The target is a DUF551 domain-containing protein from Enterobacterales.

Target sequence: MSWISVDDELPKVTRSFELFIINSDKGIGVAYYSPHDGFKNVHINGSVQHSHHDITHWMQLPHPPASK

Starting binder sequence: SELRMKQRLLRQMQEDFPLSIFVIRTYTEALAYIKEMLDLDPNDQEYLDAQRLVRMLRSNSIASLKMLAREIEDVKREVAALEAEAANQ

Co-folded model of the target and the binder:
């Protein structure tokens, strides 16, 4: 799997409640993303984060195709 | 006041708990999908790497959730003690 820099590309959300793997100055975790608000509801090392973190990279979490 | 501060902390922790449950469920679903793909191609290095990473993330989240559950119970006891002190003044 390859990290994508936030400076190169931002996530494209394809499903409701889609979580992305993120790398930050405080560790690896997951977050939501929206074009309007950016990364939200950040979880680092399994804990919800209530302050800002510098997110540097992201990856898509593996999931089934959306089509039937 | 200490009571109001602890009450706010307790509410925050109780709100965090279901978010952490959803995150763990999402990892579990991702791992199920990764396993299906590895059953088809056991040597797919991208899915092997994903499996390793998501297993680690899920394990860390479960450990943190267990600690959060204990902390919630501890703060509940602190709030109860502080409420009892206030009632005796």
């Amino acid at each position: 799997m390859s990290w994508i820099s936030v400076d190169d590309e931002l996530p494209k959300v394809t499903r409701s409640f889609e979580l992305f793997i993120i790398n930050s100055d405080k560790g690896i975790g997951v977050a939501y993303y929206s074009p309007h608000d950016g990364f939200k509801n950040v979880h680092i090392n399994g804990s919800v984060q209530h302050s800002h973190h510098d997110i540097t990279h992201w990856m898509q979490l593996p999931h089934p195709p959306a089509s039937k | 006041s200490e009571l109001r501060m602890k009450q706010r902390l307790l509410r925050q922790m109780q709100e965090d708990f279901p978010l952490s449950i959803f995150v763990i469920r999402t990892y579990t679903e991702a791992l199920a999908y990764i396993k299906e793909m590895l059953d088809l191609d056991p040597n797919d290095q991208e899915y092997l790497d994903a499996q390793r990473l998501v297993r680690m993330l899920r394990s860390n989240s479960i450990a943190s959730l267990k600690m959060l559950a204990r902390e919630i119970e501890d703060v509940k006891r602190e709030v109860a003690a502080l409420e009892a002190e206030a009632a005796n003044q």

Every structure and binding effect described here is predicted, and none has been measured.

## Design 1: Y27H/Y33H/L53V

In the starting binder, our first baseline, Tyr27 rests on target Val30, Tyr33 lies along target Pro62 to Pro65, and Leu53 meets target Ile21. Is binding tighter or looser after Y27H/Y33H/L53V?

Far looser, the prediction says. The variant cannot be placed reliably on the target. Each edit gives up nonpolar surface, which may be the trouble, but this design cannot separate their effects.

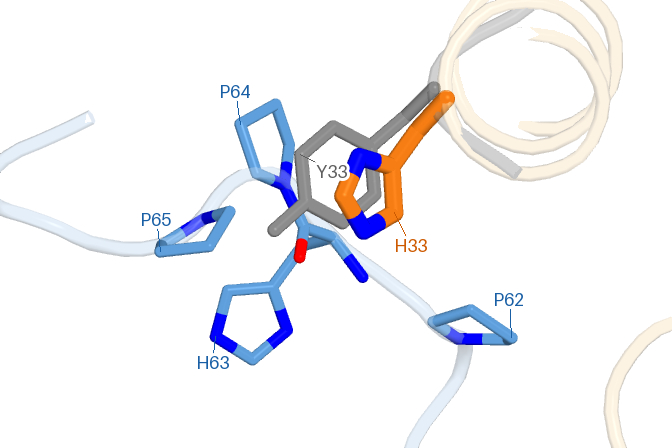
Y33H beside target Pro62, His63, Pro64 and Pro65, with the old side chain gray, the new one orange and target residues blue. Dashes in these pictures mark polar contacts in a single prediction; the text goes by what most predictions agree on, which may be fewer bonds.

## Design 2: E46Y/Y47L/L53F

On the binder's second helix, Glu46 grazes target Met1, Tyr47 grazes target Pro62, and Leu53 sits against target Ile21. Does E46Y/Y47L/L53F help, hurt or make no difference?

It hurts predicted binding badly. No dependable bound arrangement emerges, so there are no contacts to show which edit is responsible.

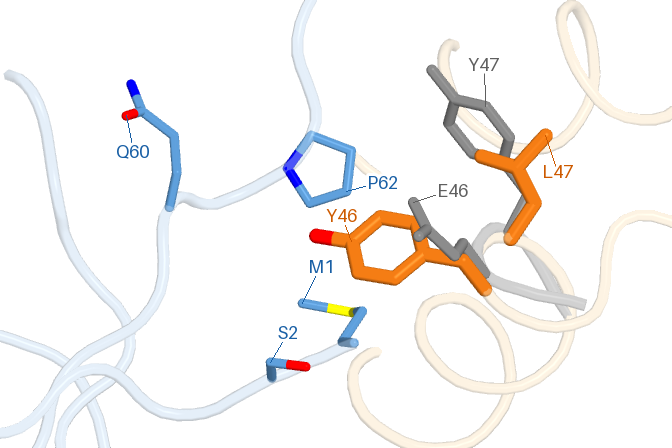
E46Y and Y47L, laid onto the earlier pose, near target Met1, Ser2, Gln60 and Pro62.

## Design 3: Y47I

Here only binder Tyr47 changes, with its glancing contact to target Pro62. Does the Y47I variant bind more tightly than the baseline?

No, modelled binding is weaker. Ile47 makes no lasting contact with the target. The longer tyrosine may contribute more than its light touch suggests, or it may support the binder's own fold.

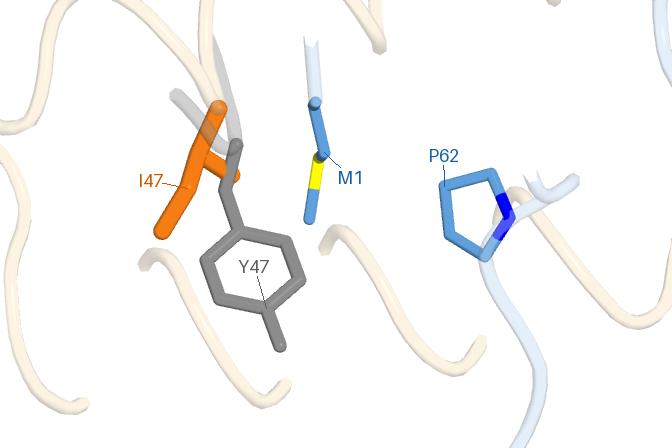
Y47I with target Met1 and Pro62.

## Design 4: D16E/L19I/L57Y

Binder Asp16 hydrogen-bonds to target His50 and, like binder Leu19, leans on target Val48. Binder Leu57 covers target Ile21 and Ile28. Does binding survive D16E/L19I/L57Y intact?

No, it is predicted to weaken sharply, and the binder's placement becomes uncertain. A longer acid could misalign the hydrogen bond, and tyrosine could crowd the target's isoleucines, but neither idea is tested alone.

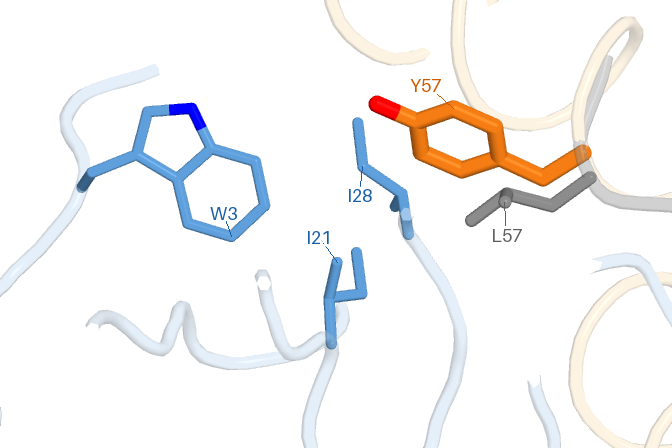
L57Y, laid onto the earlier pose, near target Trp3, Ile21 and Ile28.

## Design 5: Y33T

Tyr33, on the binder's first helix, stretches along the target loop from Pro62 to Pro65. Tighter or looser after Y33T?

Looser, as computed. Thr33 still meets target Pro62, His63 and Pro64 but falls short of Pro65. Aromatic rings stack well against prolines, and a small threonine probably cannot replace that broad face.

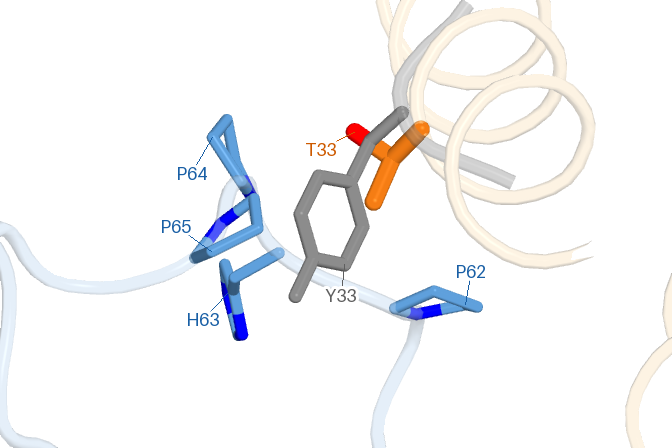
Y33T against target Pro62, His63, Pro64 and Pro65.

## Design 6: Y33H

The same binder tyrosine on the target's proline-rich loop now becomes a different ring. Is Y33H helpful, harmful or neutral?

Very harmful to predicted binding. Yet His33 keeps contact with target Pro62 through Pro65 and adds a hydrogen bond to the backbone of His63, so the contacts do not explain the drop. Perhaps a smaller, more polar ring suits the prolines poorly.

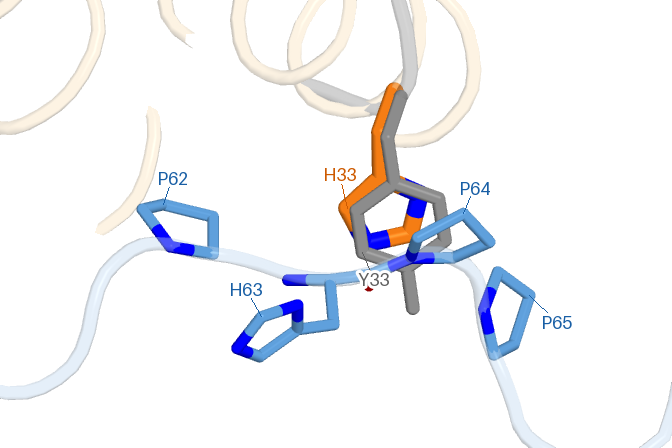
Y33H alongside target Pro62, His63, Pro64 and Pro65.

## Design 7: T26E

Binder Thr26, in the first helix, sits against Leu19 on a target strand. Does T26E give a tighter binder than the baseline?

Yes, it is predicted to bind more tightly, and T26E joins the baseline. Glu26 still touches target Leu19, so the contacts offer no clear cause. Glutamate generally favors helices more than threonine does, and its reach may bring its charge near polar target groups.

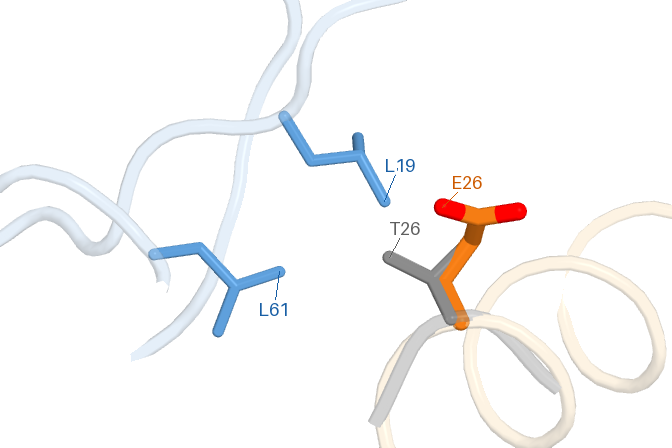
T26E with target Leu19 and Leu61.

## Design 8: S61M

Ser61, on the binder's second helix, just brushes Gly46 in a target loop. Does binding come through S61M intact?

No, computed binding weakens greatly. Met61 presses on target His43 and Gly46, and binder Tyr27 gains target Leu61. However, packing is lost between binder Asp16 and target His50, and between binder Leu19 and target Val48. The larger side chain may nudge that loop away from the first helix.

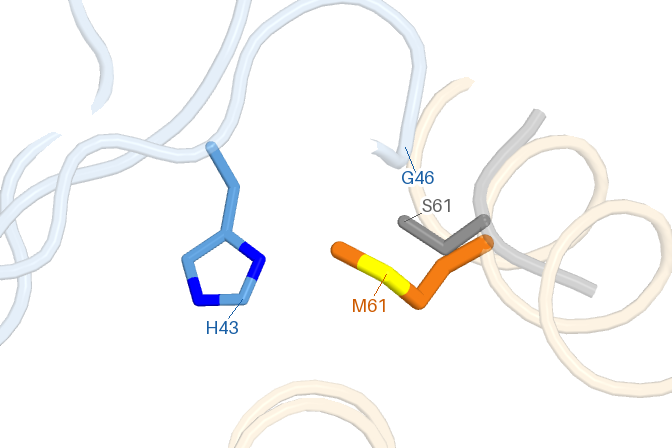
S61M next to target His43 and Gly46.

## Design 9: L19I

The binder's Leu19 contacts target Val48 from the first helix. Does L19I tighten or loosen binding?

It tightens it in the prediction, and the baseline now carries T26E/L19I. Ile19 keeps target Val48, while hydrogen bonds appear from binder Ser20 and Ser61 to target His43, and from binder Ser64 to the backbone of target Gly46. Moving the side chain's branch point may seat this loop better. L19I was also part of design 4, a reminder that a poor combination can hide a useful edit.

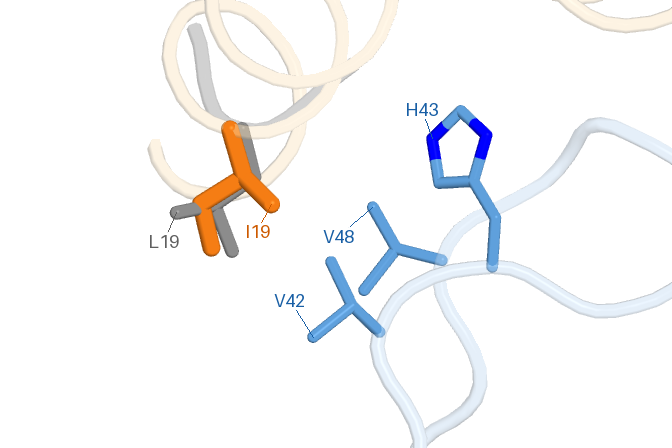
L19I among target Val42, His43 and Val48.

## Design 10: S61N

In this baseline, binder Ser61 hydrogen-bonds to target His43. Does S61N help, hurt or change nothing?

It hurts modelled binding a great deal. Asn61 rests on target Gly46 without that hydrogen bond. Binder Tyr27 gains target Leu61, but binder Ile19 loses target Val48. The echo of S61M suggests that, in these surroundings, extra bulk at position 61 disturbs the loop's fit.

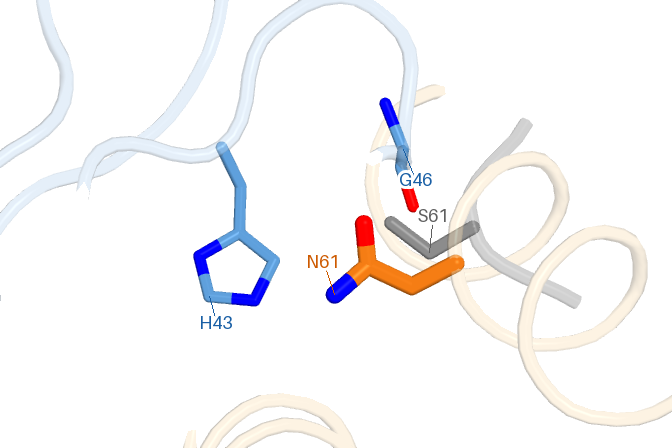
S61N with target His43 and Gly46.

## Design 11: F22M

Phe22, on the binder's first helix, lies against target strand residues Leu19 and Tyr32. Does the F22M variant hold on more tightly than the baseline?

No, predicted binding is much weaker. Met22 only skims target Tyr32. Binder Val23 picks up target Leu19, but binder Ile19, Leu57 and Ser61 lose their links to target Val48, Ile28 and His43, respectively. The phenyl ring may brace this baseline's whole arrangement in a way flexible methionine cannot.

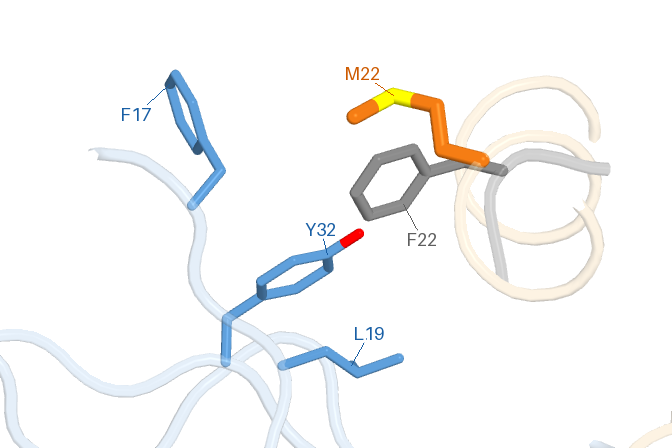
F22M near target Phe17, Leu19 and Tyr32.

## Design 12: F22P

Binder Phe22, still against target Leu19 and Tyr32, now becomes proline. Does binding survive F22P?

No, it is expected to fall steeply. Pro22 hardly reaches target Tyr32. Binder Leu53 gains target Met59, but the hydrogen bonds that arrived with L19I disappear. Besides removing the aromatic ring, proline lacks the backbone hydrogen a helix needs and may distort this one.

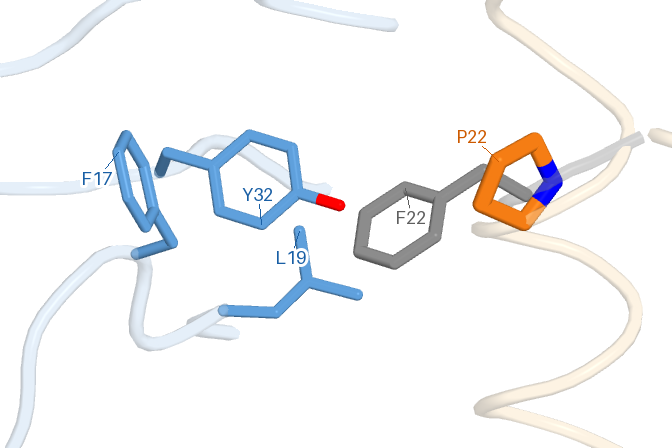
F22P near target Phe17, Leu19 and Tyr32.

## Design 13: Y27L/S61N/S64G

Binder Tyr27 touches target Val30. Binder Ser61 hydrogen-bonds to target His43, and binder Ser64 to target Ser47 and the Gly46 backbone. Tighter or looser after Y27L/S61N/S64G?

Tighter, by prediction, and all three edits enter the baseline. Leu27 nestles against target Leu19 and Leu61. Asn61 lightly brushes target Val30, His43 and Gly46, and Gly64 grazes that same glycine.

Other contacts shift too. Binder Ile19 moves from target Val48 to Asn41, binder Val23 trades target Val30 for Leu19 and Tyr32, and binder Phe22 leaves target Leu19. Leucine may suit the nonpolar patch, and glycine may make room for an asparagine that was costly alone, but no single edit can take the credit.

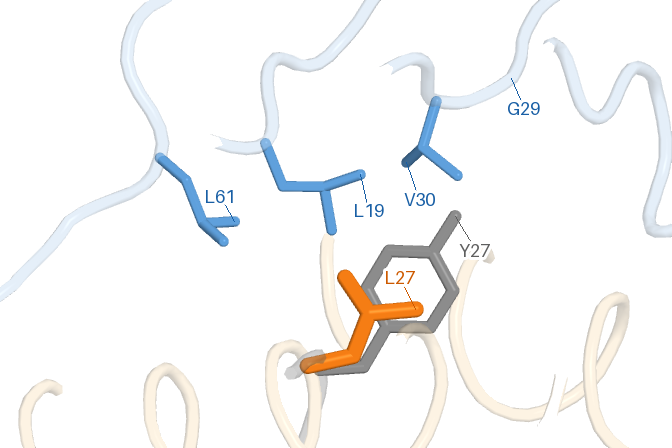
Y27L with target Leu19, Gly29, Val30 and Leu61.

## Design 14: V54I

Val54, in the binder's second helix, only just reaches target Ile21 and Leu61. Is V54I a help, a hindrance or neutral?

About neutral for computed binding, so the baseline keeps valine. Ile54 makes fuller contact with target Ile21, Leu61 and Pro62, yet the added packing brings no clear gain, and the contacts do not say why.

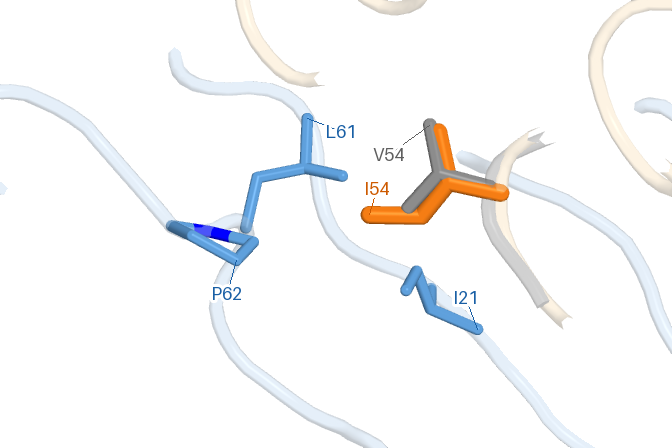
V54I facing target Ile21, Leu61 and Pro62.

## Design 15: L27A/A30V/A50R

Binder Leu27 meets target Leu19 and Leu61, binder Ala30 also touches that Leu61, and binder Ala50 sits against target Met1. Does L27A/A30V/A50R bind more tightly than the baseline?

No, binding is predicted to be weaker. Val30 contacts target Leu61 and Pro62, while Arg50 meets target Met1 and Pro62 and hydrogen-bonds to the Gln60 backbone. Binder Phe22 and Leu53 also gain target Phe17 and Met59, respectively.

However, Ala27 has no stable hold on the target, and binder Glu26 loses its packing and hydrogen bond with target Tyr32. These losses may outweigh the gains, though the edits cannot be judged separately.

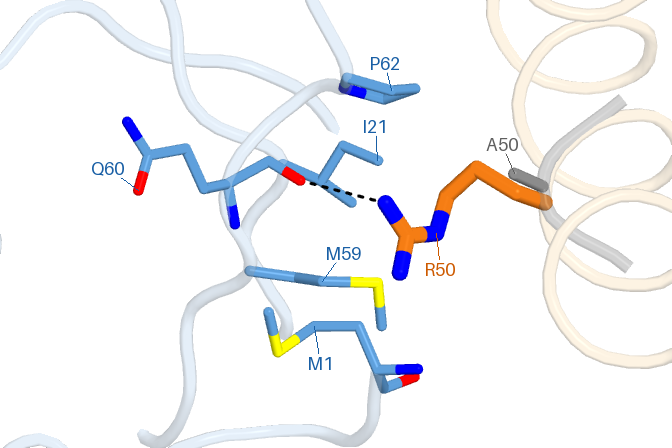
A50R among target Met1, Ile21, Met59, Gln60 and Pro62.

## Design 16: Y33W

Binder Tyr33 now covers target Pro62, His63 and Pro64. Does binding stay intact with Y33W?

Yes, modelled binding is about the same, and tyrosine stays in the baseline. Trp33 keeps those contacts and extends to target Pro65. Together with the threonine and histidine results, this suggests the loop prefers a large, mostly nonpolar aromatic face.

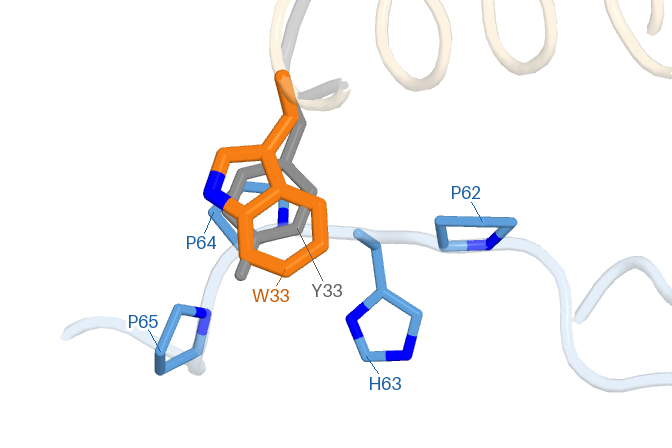
Y33W along target Pro62, His63, Pro64 and Pro65.

## Design 17: F22I

In the current baseline, binder Phe22 has only a faint contact with target Tyr32. Tighter or looser after F22I?

Neither, really, in the prediction, and the baseline is unchanged. Ile22 grazes the same tyrosine. The ring may matter less since the rearrangement in design 13, or isoleucine may simply be a better substitute than methionine or proline, which were tried on an earlier baseline.

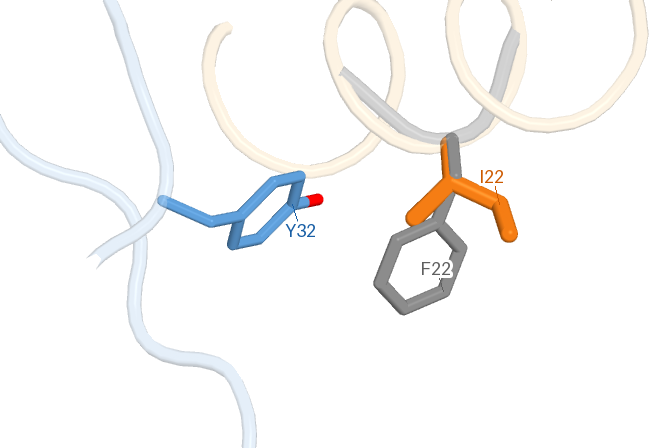
F22I beside target Tyr32.

## Design 18: Q12M

Gln12, on the binder's first helix, lies against target His50. Does Q12M help, hurt or leave things alone?

It leaves predicted binding essentially unchanged and is not carried forward. Met12 meets the same histidine, which suggests that this contact depends more on side-chain length than on glutamine's amide.

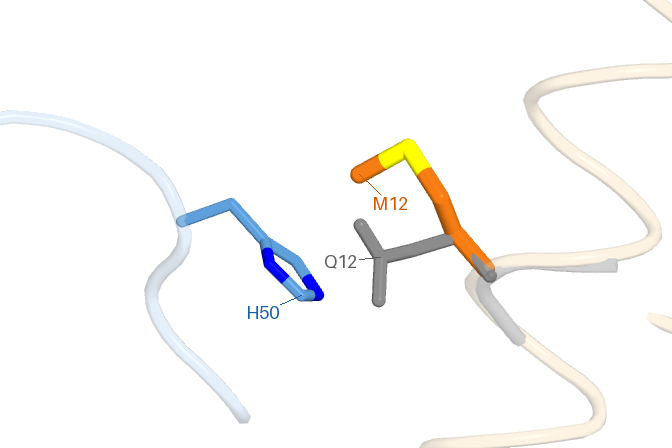
Q12M beside target His50.

## What this target wants

The best binder overall is design 13, which carries L19I/T26E/Y27L/S61N/S64G. It is predicted to bind far better than the start, with a confidently modelled interface.

Final binder sequence: SELRMKQRLLRQMQEDFPISIFVIRELTEALAYIKEMLDLDPNDQEYLDAQRLVRMLRSNNIAGLKMLAREIEDVKREVAALEAEAANQ

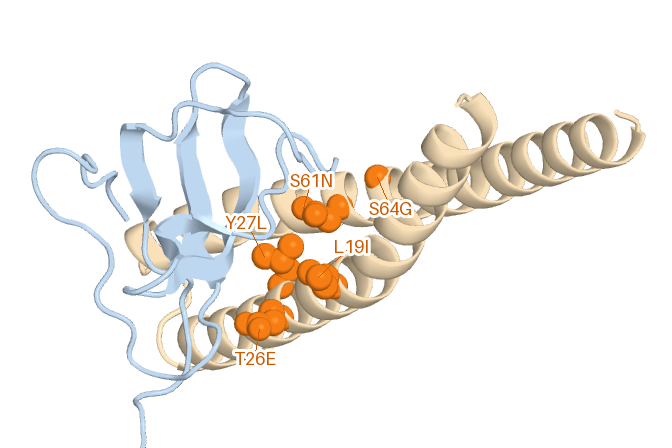
The whole final complex, with the target pale blue, the binder pale orange and side chains that differ from the start as orange spheres.

The predictions favor a nonpolar center built from both binder helices. On the first, Val23, Leu27 and Ala30 cover the patch formed by target Leu19, Tyr32 and Leu61. On the second, Leu53 and Leu57 share target Ile21, and Ala50 meets target Met1. Designs that changed these second-helix residues all fared worse, though always with other edits present.

Beside that center, the predictions favor glutamate at binder position 26. In the final model it touches target Leu19, hydrogen-bonds to target Tyr32 and forms a salt bridge with target Arg15. The target's proline-rich loop is best served by tyrosine or tryptophan at binder position 33, with binder Ile34 alongside.

Along the target's stretch from Asn41 to His50, isoleucine is favored over leucine at binder position 19. Polar residues complete this edge of the model: binder Asp16 and Ser20 hydrogen-bond to target His50 and His43, respectively, and binder Asn60 rests on target Asn45. Binder position 12 accepts either glutamine or methionine.

The predictions argue against threonine or histidine at binder position 33, methionine or proline at 22, and isoleucine at 47. They also disfavor enlarging binder Ser61 on its own, since asparagine there is part of an improvement only alongside Y27L and S64G. Above all, they favor edits that preserve a good fit across the interface over those that merely add contacts at one spot.